# Reading a minibinder's interface with a tail assembly chaperone

The target is a tail assembly chaperone from Victivallales, or possibly one domain of it: MRYIRKINGYVEESPIPPYRGAEYYAAHGYLRSDSTLPLSRLDIVNGEIIELPEPEPTEEWVDKEAFINALYALIPADQLAAALQNPDTFKQGIAGLALLTSDAAPGGQIDLMDPRVPAWLAAFDLTLEAVRAKMEESAEAQAEQEVTNAD

The starting design is a 64-residue minibinder: SLEERMERKHRQIMRLLERLMRVANGEEPMDEEERERMELKIAKRVFELMFEMADILKEMVRQQ

Here is the predicted structure of the unmutated complex.
């Protein structure tokens, strides 16, 4: 439980811990909140506390393995071989992957929201939408196979 | 060295790409199902090696 108010456009919590009577906090303009959300997710409008919607994600991390599986499933084998035998294409491919991959994730991850991902995929005539669709298709197929084998 | 590791993986990829082209062109004795499996296996290995080279490249940059 917290006592909060809106001051200068910001929601703030009372500096006095919430063990005094409600009249004390009300006299200083504070409203009682039982919400566990961070203050950045709350607003006060016309004396009422409202919960703000969760912000849209700015990143979408996927495993390198799922990404690789989509790539080789979408690129014809002869086209892949011809493209990567070109030294300039190969060097740009490696440099691009080095920029796109996380150093911190176990096994490595790629953020599909990184604007360099569509640019990298374009070298293979692929769109981000096509890769996402293939990854989703593969995940659904794996789930269906697991259900069937359990029978 | 990191450079030697990069060069070894590069050569390995080039050998795999030569084989991938032969398999894709029907130049190896296998049926269609076998060919499809081999193409995917080789392509998967190529991409895995490319990610490994990218990791090495990142390490080389960190050491500078």
């Amino acid at each position: 439980m917290r006592y909060i108010r809106k001051i200068n456009g910001y929601v703030e919590e009372s500096p006095i811990p919430p063990y005094r009577g409600a009249e004390y906090y009300a006299a200083h303009g504070y409203l009682r909140s039982d919400s566990t959300l961070p203050l950045s997710r709350l607003d006060i409008v016309n004396g009422e506390i409202i919960e703000l919607p969760e912000p849209e994600p700015t990143e979408e991390w996927v495993d390198k393995e799922a990404f690789i599986n989509a790539l080789y499933a979408l690129i014809p084998a002869d086209q892949l071989a011809a493209a990567l035998q070109n030294p300039d294409t190969f060097k740009q491919g490696i440099a691009g992957l080095a920029l796109l991959t996380s150093d911190a994730a176990p096994g490595g991850q790629i953020d599909l929201m990184d604007p360099r991902v569509p640019a990298w995929l374009a070298a293979f005539d692929l769109t981000l939408e096509a890769v996402r669709a293939k990854m989703e298709e593969s995940a659904e197929a794996q789930a269906e196979q697991e259900v069937t084998n359990a029978d | 060295s990191l450079e030697e590791r990069m060069e070894r993986k590069h050569r390995q990829i080039m050998r795999l790409l030569e084989r991938l082209m032969r398999v894709a062109n029907g130049e190896e004795p296998m049926d269609e199902e076998e060919r499809e499996r081999m193409e995917l296996k080789i392509a998967k290995r190529v991409f895995e090696l490319m990610f490994e080279m990218a990791d090495i490249l990142k390490e080389m940059v960190r050491q500078q």

The site is mostly helical. The binder's first helix lies along target residues A77, D78, A81, L84 and F90. Its second covers a largely nonpolar surface that includes target I68, L71, Y72, L80, I94 and L97, with the charged K64 and E65 nearby.

Every structure and binding effect described here is a computational prediction, and none is a laboratory measurement. Each step makes one substitution in the template, meaning the best binder so far.

## Step 1: F51K

Is the F51K variant expected to keep, gain or lose binding to the target?

Result: It is likely to lose a great deal, so the template stays.

F51, on the binder's second helix, rests against target K64, I68, L97, T101 and I110. With lysine there, no reliable bound arrangement emerges. A plausible reading is that a charged, flexible chain cannot replace a ring in these largely greasy surroundings.

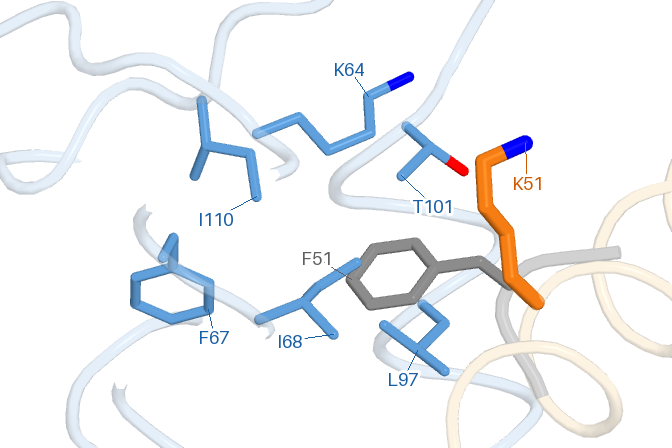
F51K is shown with target K64, F67, I68, L97, T101 and I110, with the old side chain in gray, the new one in orange and target residues in blue. Only one of the repeated predictions is pictured each time, with dashes for its possible hydrogen bonds; the text goes by what most predictions agree on, which may be fewer bonds.

## Step 2: M53I

Would you classify M53I as affinity-enhancing, affinity-reducing or neutral?

Result: It is predicted to be strongly affinity-reducing and is dropped.

From the second helix, M53 touches target F90 and I94, whereas isoleucine touches only I94. The shorter, branched side chain probably lacks the reach to cover both.

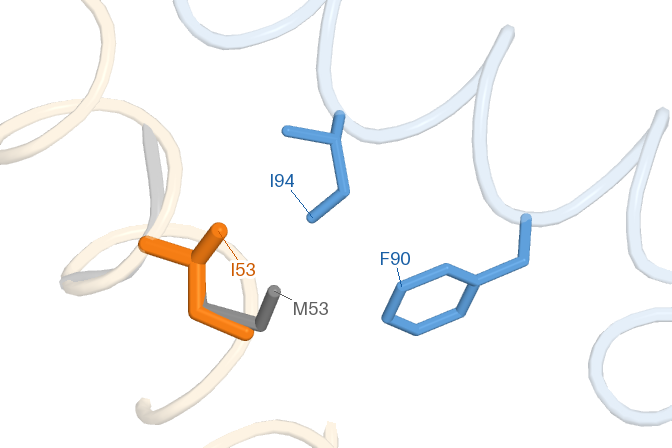
M53I is shown beside target F90 and I94.

## Step 3: A43K

Suppose A43K is swapped in. Would that be an upgrade for binding?

Result: Yes, a predicted upgrade, and this variant becomes the template.

Alanine at this second-helix position meets only target Y72. Lysine keeps that contact, reaches L80 and hydrogen-bonds to the backbone of target Y72 and I75. Its carbon chain can lie on nonpolar surface while its amino group serves backbone carbonyls, which likely explains the gain.

Elsewhere, binder F51 picks up target F67 and binder K58 picks up T101, while the first helix gives up some contact with target A81, A82 and Q85.

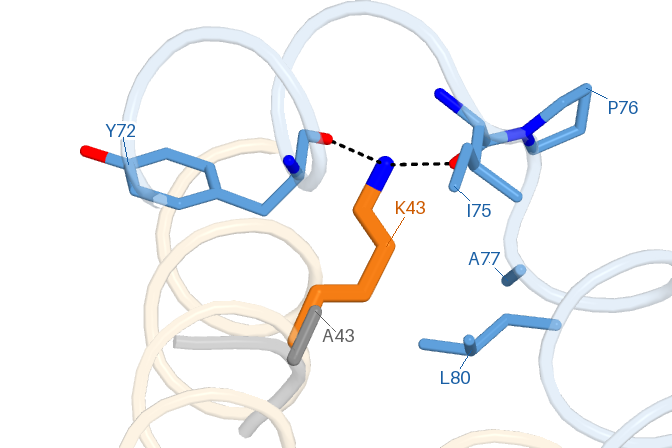
A43K is shown with target Y72, I75, P76, A77 and L80.

## Step 4: F47Y

How does F47Y affect the binder's recognition of the target?

Result: Modelled recognition suffers badly, and the A43K template stands.

F47, midway along the second helix, sits among target I68, L71, Y72, I75 and L80. Tyrosine retains all but I75, while binder F51 and K58 lose their packing against target F67 and T101. The added hydroxyl may be hard to accommodate in such a nonpolar spot.

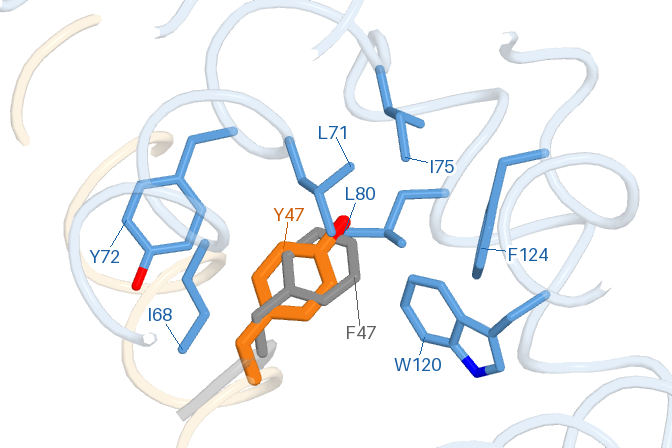
F47Y is shown among target I68, L71, Y72, I75 and L80.

## Step 5: M21L

Does M21L push the binder's affinity up or down?

Result: Neither direction, the prediction suggests, so M21 stays.

Methionine and leucine both reach from the first helix to target D78 and A81. One medium-sized nonpolar side chain apparently does this job as well as the other.

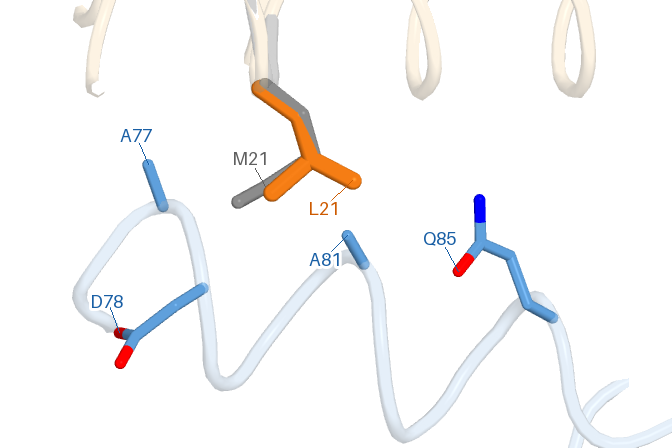
M21L is shown near target A77, D78, A81 and Q85.

## Step 6: F47L

Is the F47L variant predicted to improve on the template?

Result: No, the two are roughly equal, and F47 is retained.

Leucine keeps target L71 and Y72 but lets go of I68, I75 and L80, and the binder's neighbouring V46 now meets L80. Set beside tyrosine, this suggests that staying nonpolar matters more here than having a ring.

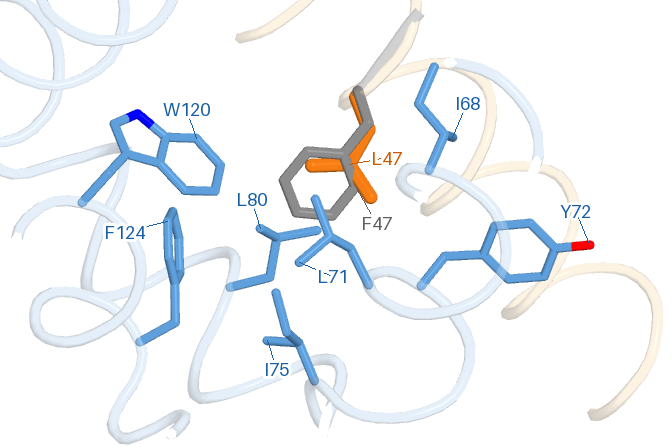
F47L is shown among target I68, L71, Y72, I75 and L80.

## Step 7: F51K

With K43 in the template, should we expect F51K to keep, gain or lose binding?

Result: A heavy loss is likely, and the template is unchanged.

Here F51 contacts target K64, F67, I68, L97, T101 and I110, and lysine holds on to I68 alone. Binder M50 gains target G93, while binder K58 stops packing against T101. As in step 1, the likely cost is trading broad nonpolar coverage for a charge.

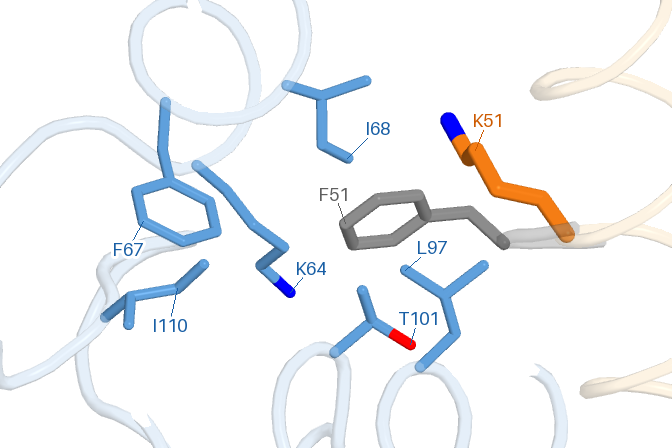
F51K is shown with target K64, F67, I68, L97, T101 and I110.

## Step 8: M21K

Is M21K best classed as affinity-enhancing, affinity-reducing or neutral?

Result: It is computed to be neutral and is not carried forward.

Lysine keeps target A81, loses D78 and forms a hydrogen bond to Q85. Binder L17 and E18 also engage Q85, while binder K58 loses its packing on target T101. Since leucine and lysine are both tolerated, position 21 is probably exposed enough to accept varied chemistry.

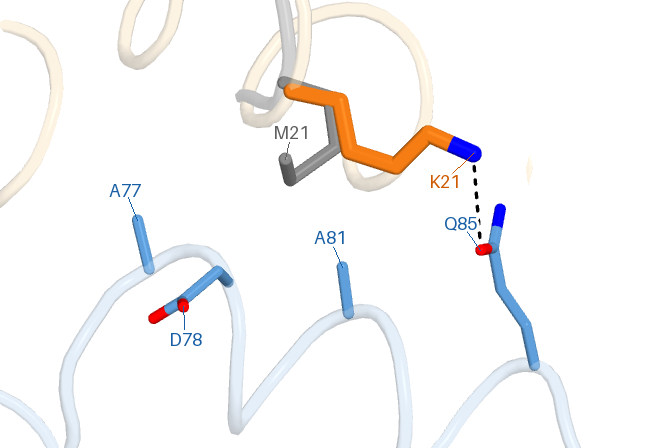
M21K is shown near target A77, D78, A81 and Q85.

## Step 9: E48L

If someone swapped in E48L, would binding get an upgrade?

Result: No, the prediction is more of a wash, so E48 remains.

On the second helix, glutamate and leucine alike only graze target I68. A greasier side chain presumably earns little when there is so little surface within reach to bury.

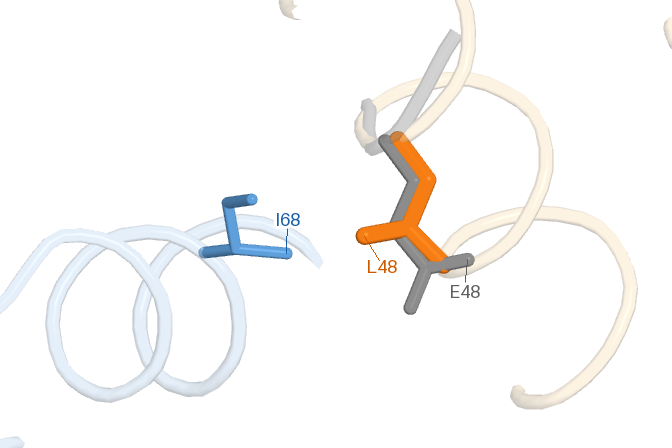
E48L is shown beside target I68.

## Step 10: H10K

What does H10K do to recognition of the target?

Result: Predicted recognition looks essentially the same, and the template keeps H10.

Histidine leans from the first helix onto target F90, and so does lysine. Its carbon chain seems an adequate stand-in for the histidine ring.

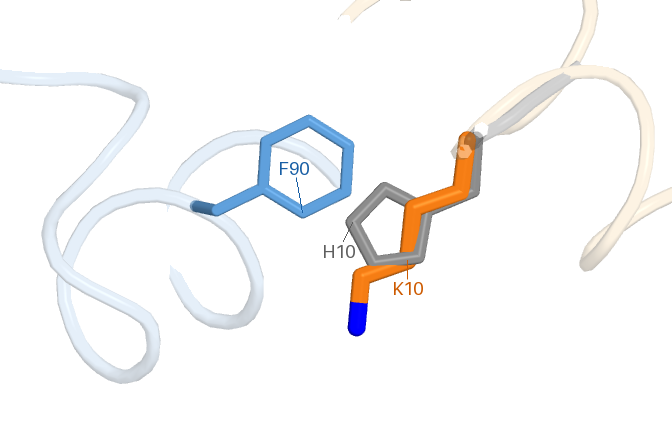
H10K is shown beside target F90.

## Step 11: L40I

Which way does L40I move affinity, up or down?

Result: Neither way, as modelled, so it is not adopted.

Position 40 lies early in the second helix, against target Y72. Isoleucine has the same size as leucine and makes the same contact, so moving the branch point appears to matter little.

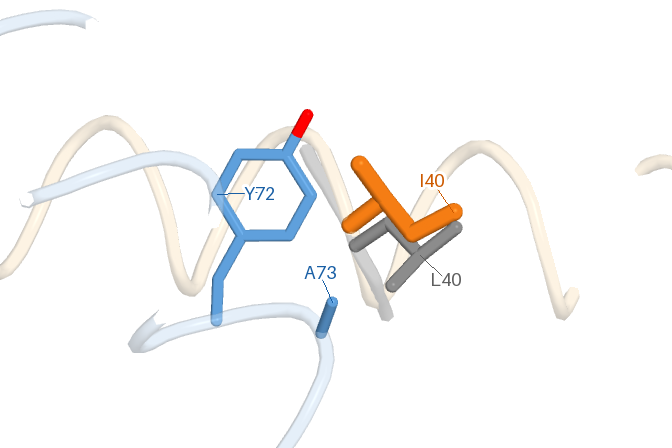
L40I is shown with target Y72 and A73.

## Step 12: L40N

Is L40N predicted to be an improvement on the template?

Result: Yes, an improvement. The new template carries both L40N and A43K.

Asparagine touches target Y72 just as leucine does, so the contacts do not explain the gain. Given that isoleucine changes little, one possibility is that a partly exposed position suits a smaller polar side chain.

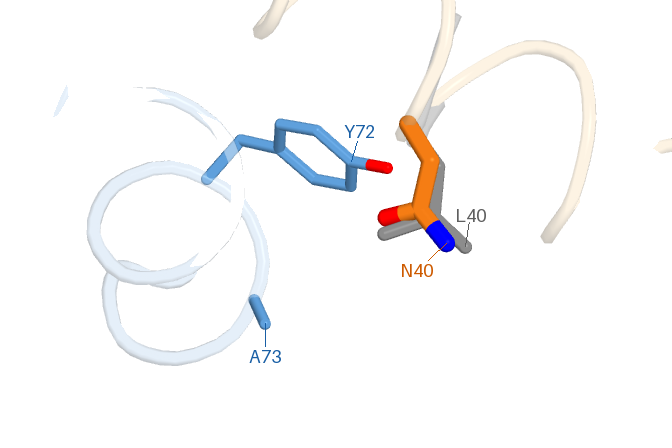
L40N is shown with target Y72 and A73.

## Step 13: K44I

Would you expect the K44I variant to keep, gain or lose binding?

Result: It is likely to keep it, with no clear gain, so K44 stays.

On the second helix, K44 forms a salt bridge with target E65 and lies against Y72. Isoleucine gives up the bridge, keeps Y72 and adds I68. Meanwhile binder K43 gains target A77, and binder F47 loses Y72. The new nonpolar contact may roughly offset the lost charge pair.

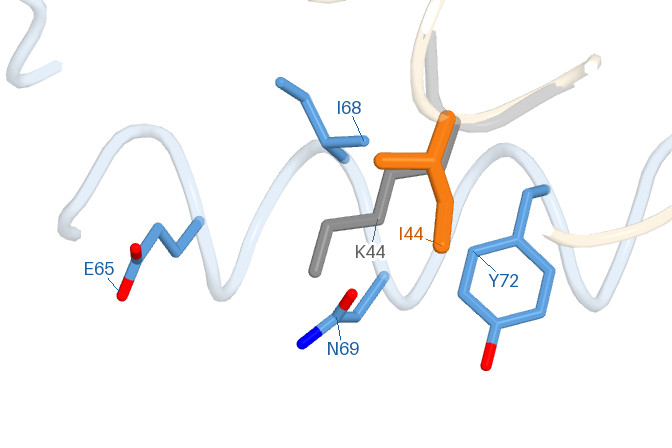
K44I is shown with target E65, I68, N69 and Y72.

## Step 14: K43R

Where does K43R belong: affinity-enhancing, affinity-reducing or neutral?

Result: The prediction is affinity-reducing, and the template keeps K43.

Arginine makes the same hydrogen bonds to the backbone of target Y72 and I75 and the same contacts with Y72 and L80, leaving the decline unexplained. Its broad, flat guanidinium group may fit less comfortably than lysine's compact tip. Positive charge alone does not seem to be enough.

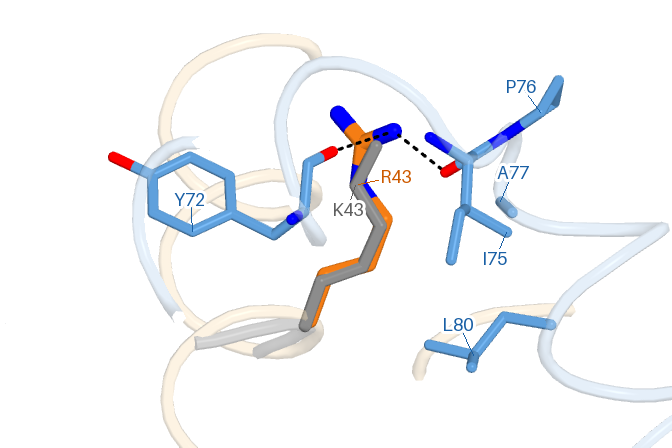
K43R is shown with target Y72, I75, P76, A77 and L80.

## Step 15: M6I

Suppose M6I is introduced. Is that an upgrade for binding?

Result: No, it is computed to be about even, and M6 is kept.

Near the start of the first helix, M6 only brushes target I94, and isoleucine makes no lasting contact with the target. There is probably little here to lose.

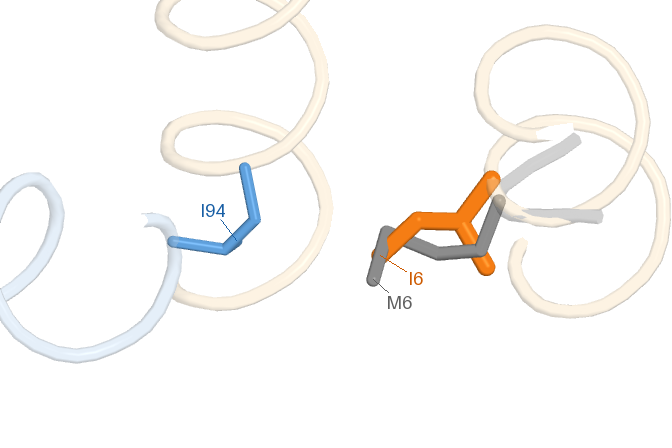
M6I is shown near target I94.

## Step 16: F47S

How well is the target recognised after F47S?

Result: Predicted recognition suffers severely, so the template stands.

Serine still touches target I68 and Y72 but loses L71, I75 and L80. Binder N40 and K44 both come away from Y72, and the K44 salt bridge to target E65 breaks, although the first helix regains some contacts. Taken with tyrosine and leucine, this suggests position 47 needs nonpolar bulk without a hydroxyl.

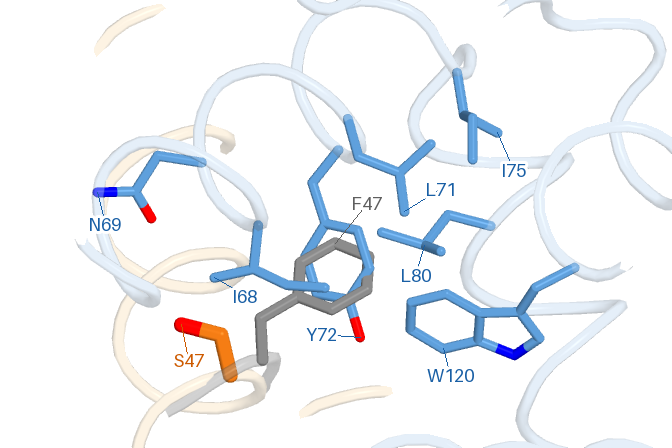
F47S is shown among target I68, L71, Y72, I75 and L80.

## The best design

The best design is the template from step 12: SLEERMERKHRQIMRLLERLMRVANGEEPMDEEERERMENKIKKRVFELMFEMADILKEMVRQQ

It carries A43K and L40N, is predicted to bind far better than the starting design, and has a confidently modelled interface.

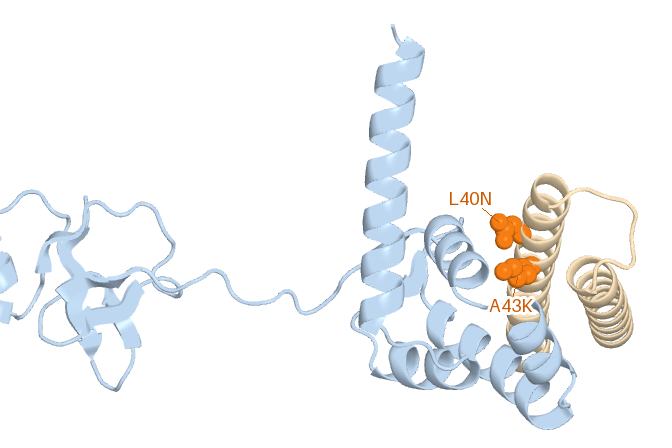
The whole final complex is shown with the target in pale blue, the binder in pale orange and the side chains changed by L40N and A43K as orange spheres.

## What this target wants from a binder

The predictions favor a nonpolar core on the binder's second helix. That means phenylalanine at 51 against target F67, I68, L97 and I110, phenylalanine or leucine at 47 against L71 and Y72, and methionine at 53 spanning F90 and I94. Beside this core, they favor lysine at 43, bonding to the backbone of target Y72 and I75, and asparagine at 40.

Binder positions 6, 10, 21, 44 and 48 tolerate the substitutions tried, without a clear gain. Binder I13, M14, L17, L20, M50, A54, L57 and K58 also touch the target, but their preferences are untested.

The predictions argue against lysine at 51, tyrosine or serine at 47, isoleucine at 53, and arginine in place of lysine at 43. Even a substitution that looks conservative can be costly at these positions.